Substitutions in a nanobody against a pseudouridine synthase domain protein

The target was a pseudouridine synthase RsuA/RluA-like domain-containing protein from Prymnesiophyceae.

Target sequence: RALHVDGALLVVDKGAGLLTVPGIGEAKADCLLSRLADAGHPEVGHAAHRLDRDTSGVLALGRTPAAHRSLCVQFQERRASKRYEALVLGWPAEDAGEVDLPIGKVRRPGGAARMRVAAGAAGAEQARPSVSTWRVLERTSLPDSGVGVARVELVPVTGRAHQLRLHMEAIGHPVLGDELHGSDEAAAAAPRLCLHASALTLDHPDGRSGRVTFRSAAPF

Starting nanobody (the binder, numbered sequentially along its chain): QVQLQESGGGLVQAGGSLRLSCAASRSLSIFSTMNWYRQPPGMQRELVATIFSNGRIVYADSVKGRFTISRDRARNTVYLQMNSLKPEDTGVYYCNAFRWDDDEDYLEEYWGQGTQVTVSS

Predicted complex (target, then binder):
């Protein structure tokens, strides 16, 4: 769904369950890029940033090579500001905080790698500094169990894969519906991953329109 | 860990042709885009041609119809065929590419060292 279209910039609201770019080993895998080409945007040659498959929300795309490069450089240099909204299991004791825990790969039995918070020297490969901030927006409870649920605003200062999900799990408040990084309880508490990219602020790639913000309300 | 190396530059008379090559140290499939830029003497780098991973190609207006970008996936090489060269095409030509870092949600930019093209009148 398009949120904004001009000569240089396309901004969309990505649905949950859709890859941003094709998966490894499939040149024509169903993803946001292939759907945009089919929907009349073949000028979008590639994405400049990505969201997890199950994460929904705002995603910006360049309609020209210059715009694409501008976006890529902005994300690489952390000049784009991203804000997310999530539902997490439990009530954080504080109203806001920062998670500064490095994230790397851990090789599992059977050879598959998975992103994990690097706890000391325990097998994580190429751990890099990873920082997220969070702020509680609302505290409620699950109707059946009475277990606390918090709506939180999340800001990824760095952009490691699955960073927000990993960081919230690491502080004991996994994102609801997270089947990969959450507890069985958190995964069962919602029918989808409750993580949404609610705002994106960047310098408009046309070089003339200045700094712009695009928003999408969380669908949960 | 990703290296880009340009070759094929040199001195050529106006109206002539050159073919530039950009050899990548990794499979071309890892790149979302590969680009040629040029930097004329005393000026900023400017985009010349782009090839996206899906094969879509875009040229700067100043070179359209004279330059052709192409790729050879088997040799991990991107080419820029430059025909009908003009003195204003003089400059250092750079290969540029973007790839996904395996573990990041953003792309990394890579540049080659550049190759000099001089077009005499």
């Amino acid at each position: 769904r398009a949120l904004h279209v001009d000569g240089a910039l396309l901004v969309v609201d990505k649905g949950a369950g859709l890859l941003t770019v094709p998966g490894i080993g499939e040149a024509k895998a169903d993803c946001l890029l292939s759907r945009l080409a089919d929907a009349g945007h073949p000028e979008v040659g590639h994405a400049a940033h990505r969201l997890d498959r199950d994460t929904s929300g705002v995603l910006a795309l360049g309609r020209t090579p210059a715009a694409h490069r501008s976006l890529c450089v902005q994300f690489q240099e952390r000049r784009a500001s991203k804000r997310y909204e999530a539902l997490v299991l439990g009530w954080p004791a504080e109203d806001a905080g920062e998670v500064d825990l490095p994230i790397g790969k851990v090789r599992r039995p059977g050879g598959a790698a998975r992103m994990r918070v690097a706890a000391g020297a325990a097998g994580a490969e190429q751990a890099r500094p990873s920082v997220s901030t969070w702020r509680v927006l609302e505290r409620t409870s699950l109707p059946d169990s009475g277990v606390g649920v918090a709506r939180v605003e999340l800001v990824p200062v760095t952009g490691r894969a699955h960073q927000l999900r990993l960081h919230m799990e690491a502080i004991g408040h996994p994102v609801l519906g997270d089947e990969l990084h959450g507890s069985d309880e958190a995964a069962a508490a919602a029918p989808r991953l409750c993580l949404h990219a609610s705002a994106l602020t960047l310098d408009h790639p046309d070089g003339r329109s200045g700094r712009v913000t695009f928003r999408s309300a969380a669908p949960f | 860990q990703v290296q880009l190396q340009e070759s094929g530059g040199g001195l050529v008379q106006a109206g002539g042709s050159l073919r530039l090559s950009c050899a990548a140290s990794r499979s071309l499939s890892i790149f979302s885009t590969m680009n040629w830029y040029r930097q004329p003497p005393g000026m900023q780098r400017e985009l010349v041609a782009t090839i996206f991973s899906n094969g879509r190609i875009v040229y700067a207006d100043s070179v359209k119809g004279r330059f052709t970008i192409s790729r050879d996936r088997a040799r991990n090489t991107v080419y820029l065929q430059m025909n009908s060269l003009k003195p204003e095409d003089t400059g250092v030509y750079y290969c540029n590419a973007f790839r996904w870092d395996d573990d990041e949600d953003y792309l990394e930019e890579y540049w080659g060292q550049g190759t000099q093209v001089t077009v005499s009148s």

All structures and effects on binding described here were predicted by computation, not measured in a laboratory.

1. F98I/D101T sent predicted binding sharply down relative to the starting design, which remained the current lead. In the binder's CDR3, F98 had rested against target helix residues R69, C72 and V73, while D101 had made a backbone hydrogen bond to target R50 and a salt bridge with target R128. The variant could not be placed reliably on the target. Losing the broad aromatic face may have mattered, but neither substitution was tested alone.

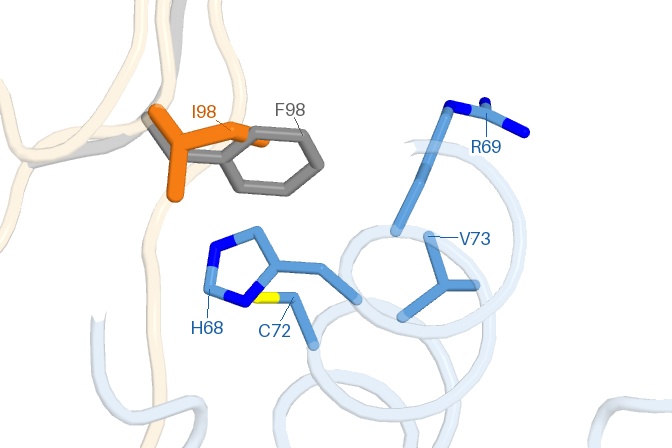
F98I near target H68, R69, C72 and V73, with the variant laid onto the earlier design's pose, the old side chain in gray, the new one in orange and target residues in blue. Only one of the repeated predictions is pictured each time, with dashes for its possible hydrogen bonds; only those that persist from model to model count as bonds in the text.

2. F52S, in CDR2, was predicted to bind worse than the current lead and was dropped. Phenylalanine had lain against target G45 and P65, whereas serine reached only G45. Aromatic rings fit well against proline, so the lost contact with P65 was the likely cause.

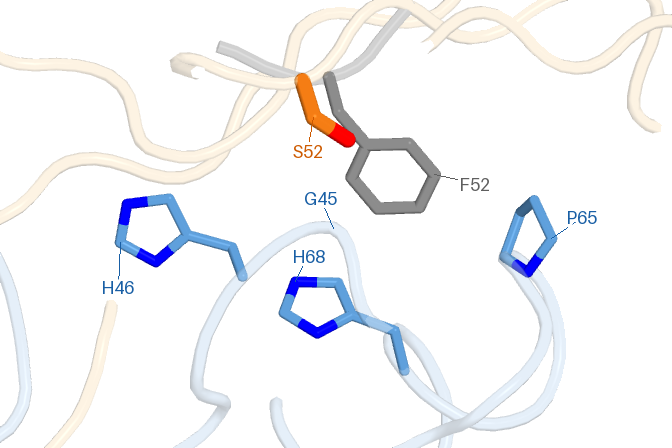
F52S beside target G45, H46, P65 and H68.

3. The S53Y variant was set against the current lead, and its predicted binding was about the same. The CDR2 serine had only grazed target H46, while tyrosine made contact with both H46 and A27. The added contact brought no evident benefit, and serine was retained.

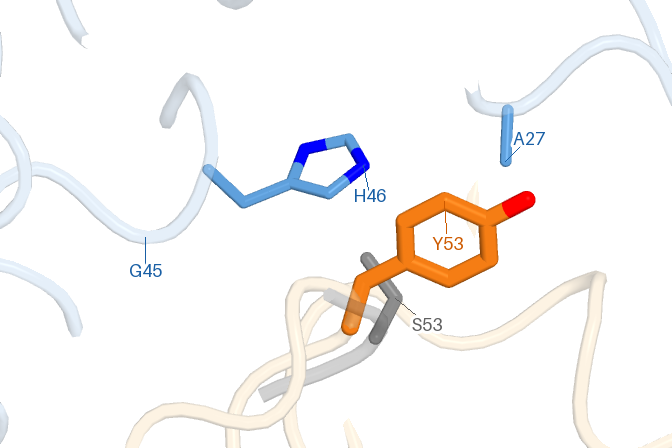
S53Y beside target A27, G45 and H46.

4. With D102E/E108R, predicted affinity rose, and the variant became the current lead. In CDR3, D102 had only brushed target R50 and K105, but the longer glutamate lay against K105 and formed a salt bridge with it. E108 had scarcely reached target Q76, and its replacement put a positive charge near target R128, normally an unfavorable pairing. Binder W100 also gained a hydrogen bond to target H46. The new salt bridge was a plausible source of the gain, although the two substitutions were never separated.

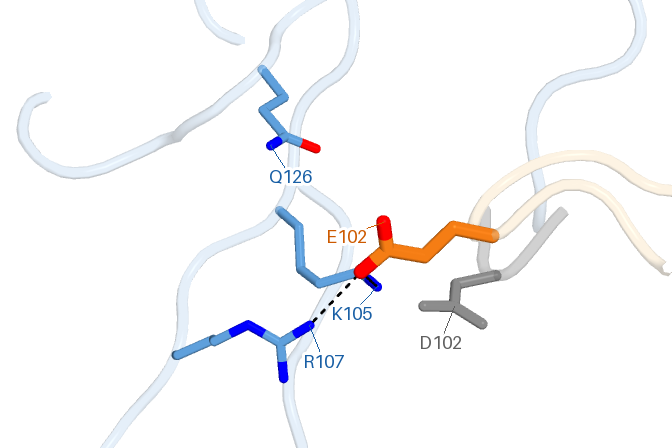
D102E beside target K105, R107 and Q126.

5. The prediction for S32R/L107E was a large loss of binding, and the current lead stood. S32 in CDR1 had touched target H46, and L107 in CDR3 had nestled against target A48 and C72. No trustworthy binding arrangement emerged for the variant. Arginine may have been too bulky for the first site, or glutamate poorly suited to the nonpolar second site, or both.

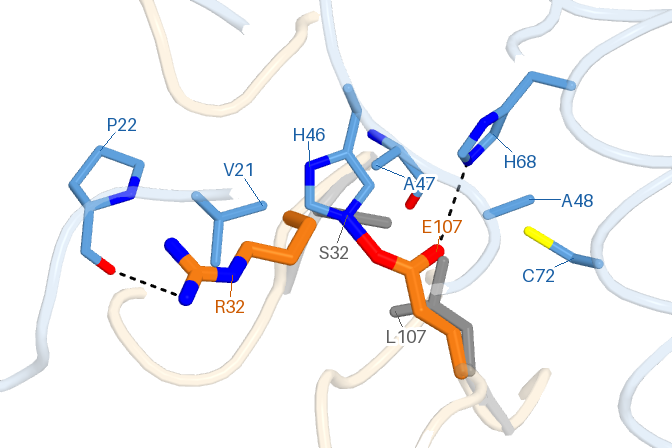
L107E and S32R among target V21, P22, H46, A47, A48, H68 and C72.

6. D105V raised predicted binding above that of the current lead and was carried forward. The CDR3 aspartate had formed a salt bridge with target R50 but had also sat close to the negatively charged target D52. Valine kept the backbone-to-backbone hydrogen bonds with target R50 and G159 and fitted against both residues. Its binder neighbor Y106 gained contact with target H49 and G159 while leaving Q76. Relief of charge repulsion, together with closer packing, apparently outweighed the lost salt bridge.

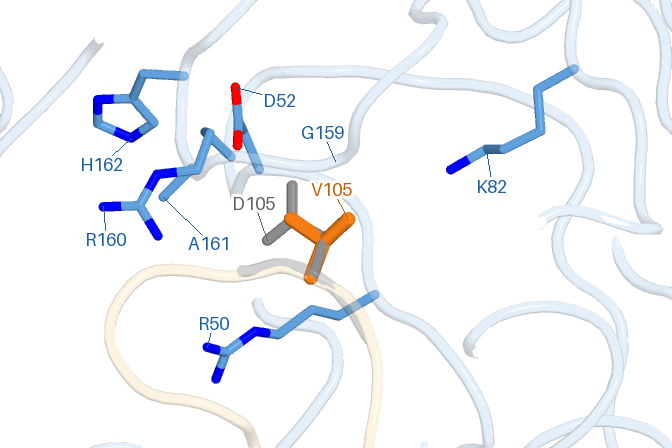
D105V among target R50, D52, K82, G159, R160, A161 and H162.

7. E102W/V105Q came out worse than the current lead in predicted binding and was discarded. By this stage, binder E102 was making a backbone hydrogen bond to target R160 rather than its earlier salt bridge. W102 bonded to target R50 instead, and binder D103 took up a bond to R160. Q105 preserved the backbone bonds at its position, traded packing against target G159 for A161, and hydrogen-bonded to target D52. These contacts did not clearly explain the loss or assign it to either substitution.

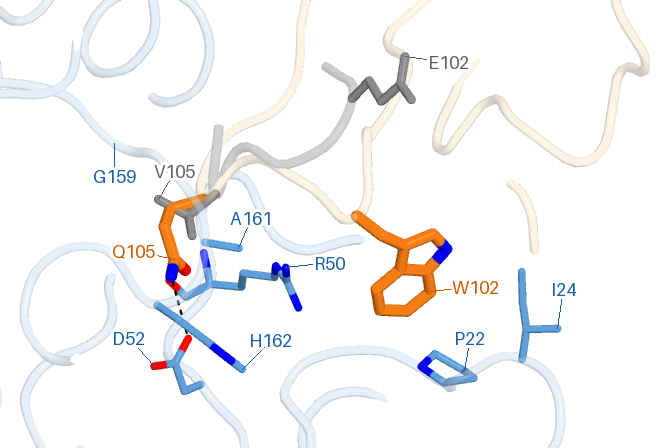
V105Q and E102W among target P22, I24, R50, D52, G159, A161 and H162.

8. Set against the current lead, S32V/T33V showed superior predicted binding and took its place. The contacts of these CDR1 positions hardly changed: V32 still met target H46, and V33 still only skimmed target H68. Elsewhere, binder Y37 gained contact with target R69, binder F52 reached H46, and binder R56 hydrogen-bonded to the backbone of target P42. Hydrogen bonds from binder S53 and W100 to H46 disappeared. The valines may have helped indirectly by shifting how the binder sat, but neither could be credited alone.

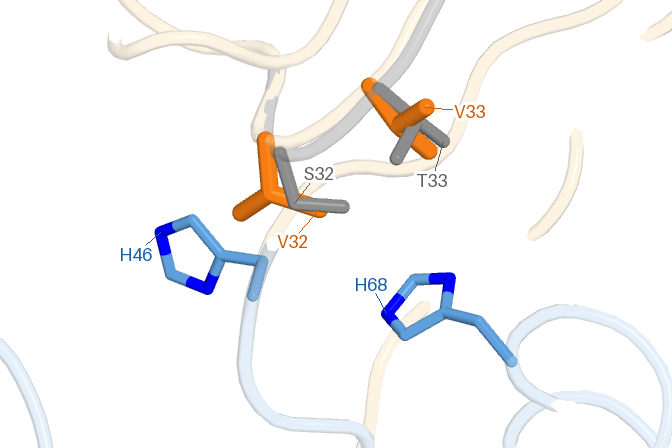
S32V and T33V beside target H46 and H68.

9. With Y106L, predicted affinity fell, so the current lead was kept. The CDR3 tyrosine had spanned target H49, F75, K82 and G159, while leucine touched only F75. Binder E104 and V105 lost their backbone hydrogen bonds to target R50, and E104 lost its salt bridge with target R160. New contacts from binder D103 to target R128 and R160, and E104 packing against R160, did not compensate. The ring probably both covered this surface and held the neighboring loop in place.

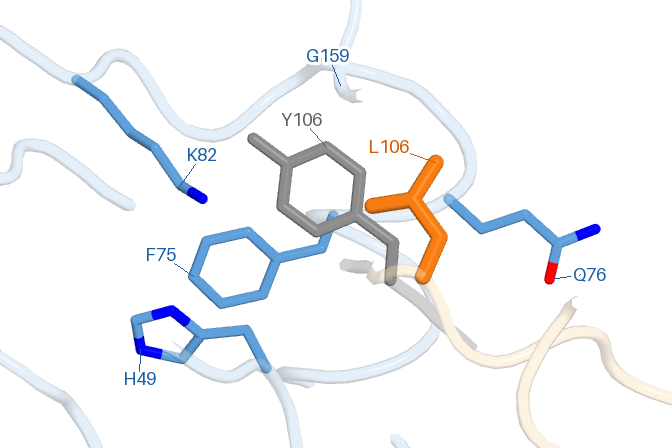
Y106L among target H49, F75, Q76, K82 and G159.

10. The prediction for D101N was essentially no change in binding, and the current lead stayed. Asparagine gave up the aspartate's salt bridge with target R128 and lay only loosely near target R50 and R128. Binder R56 also lost its bond to target P42. The salt bridge therefore seemed dispensable, perhaps because binder E104 also paired with R128.

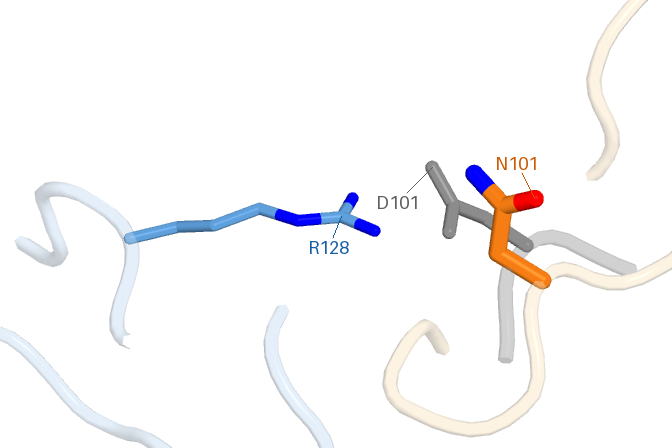
D101N beside target R128.

11. W100Y/Y106E lowered predicted binding relative to the current lead and was not kept. In CDR3, W100 had covered target H46, A47, H49 and R50, whereas tyrosine met only V21 and R50. E106 retained target F75, reached Q76 and formed a salt bridge with K82, but left H49 and G159. Binder V105 again lost its backbone bond to R50, and binder D101 lost its salt bridge. The resemblance to Y106L suggested that a charge pair could not replace the ring at 106, though W100Y may have contributed.

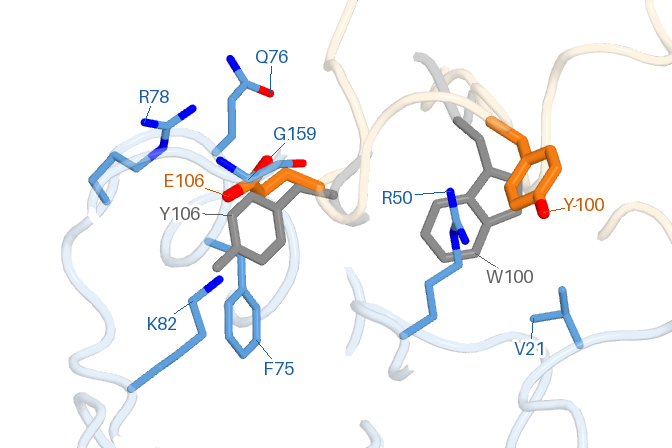
Y106E and W100Y among target V21, R50, F75, Q76, R78, K82 and G159.

12. F98D/Y106D was predicted to bind far worse than the current lead and was discarded. It removed the binder's rings from both the target helix patch of R69, C72 and V73 and the surface around target F75. The modelling found no dependable placement for this variant. Short, charged aspartates probably could not cover these surfaces, despite target R69 and K82 nearby, but their separate effects remained unknown.

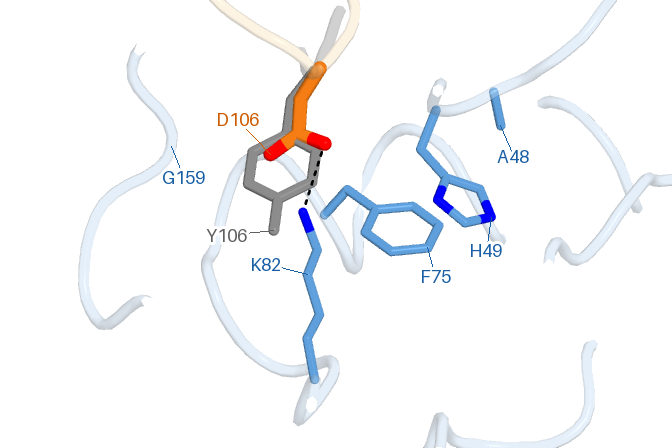
Y106D among target A48, H49, F75, K82 and G159.

13. When W100F/D101G was compared with the current lead, its predicted binding was about equal, and the lead was unchanged. F100 touched target V21 and R50, giving up H46, A47 and H49. G101 lost the salt bridge with target R128 and made only marginal contact with R50, while binder R108 came near the like-charged R128. The result agreed with D101N and suggested that a smaller ring could serve at 100, at least beside glycine.

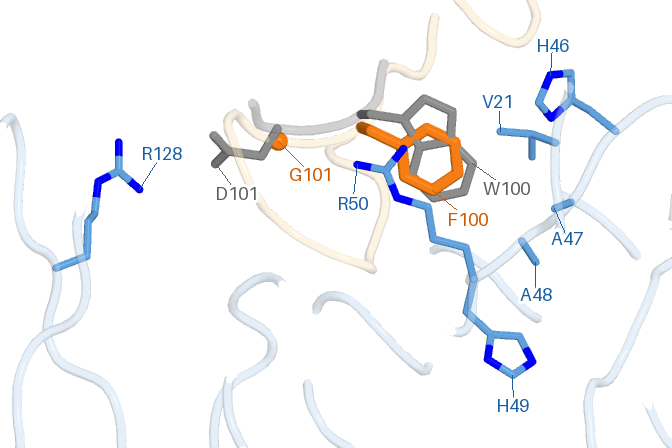
W100F and D101G among target V21, H46, A47, A48, H49, R50 and R128.

14. With W100Y/V105P, predicted affinity fell steeply, and the current lead remained. Y100 touched target V21, H46 and R50 but not A47 or H49. P105 kept a backbone hydrogen bond to target R50 but lost both the bond to target G159 and the packing against it. Binder Y106 shifted toward target Q76 and away from H49, K82 and G159. Proline has no backbone NH to donate and restricts loop shape, which made it the likelier cause, although W100Y was never tested alone.

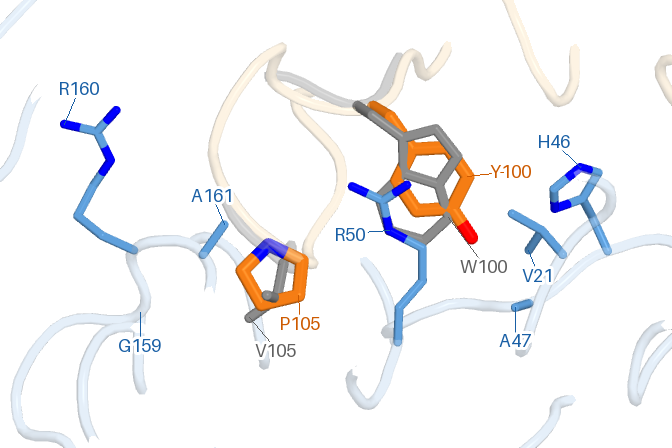
W100Y and V105P among target V21, H46, A47, R50, G159, R160 and A161.

The best design was the lead from variant 8. It carried S32V/T33V/D102E/D105V/E108R and was predicted to bind far better than the starting design, with a confidently modelled interface.

Final sequence: QVQLQESGGGLVQAGGSLRLSCAASRSLSIFVVMNWYRQPPGMQRELVATIFSNGRIVYADSVKGRFTISRDRARNTVYLQMNSLKPEDTGVYYCNAFRWDEDEVYLREYWGQGTQVTVSS

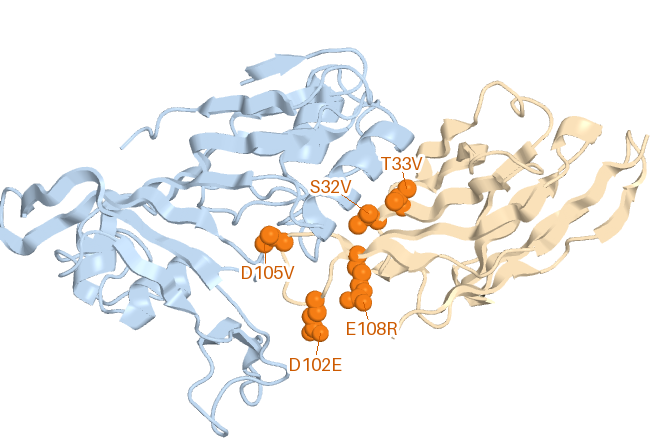
The whole final complex, with the target in pale blue, the binder in pale orange and side chains that differ from the start as orange spheres.

Against this target, the predictions favored aromatic side chains at binder position 52, against target P65, and at 106, across target H49, F75, K82 and G159. At binder 105 they favored a small, uncharged residue such as valine, with its backbone free to bond to target R50 and G159. Paired substitutions gave less direct support for phenylalanine at binder 98 on the target helix, leucine at 107 against target A48 and C72, valines at 32 and 33, and E102 together with R108. Binder 100 accepted tryptophan, or phenylalanine alongside G101, while 53 and 101 tolerated change. The acidic binder residues D103, E104 and E109 paired with target K105, R128/R160 and R69, respectively, but were never varied.

The predictions argued against removing the rings at binder 52 or 106 and against an acidic residue at 105, near target D52. From paired changes only, they also cautioned against proline at 105, replacing F98, and charged residues at 32 or 107. A salt bridge alone was a poor guide, since the best-supported gain came from giving one up.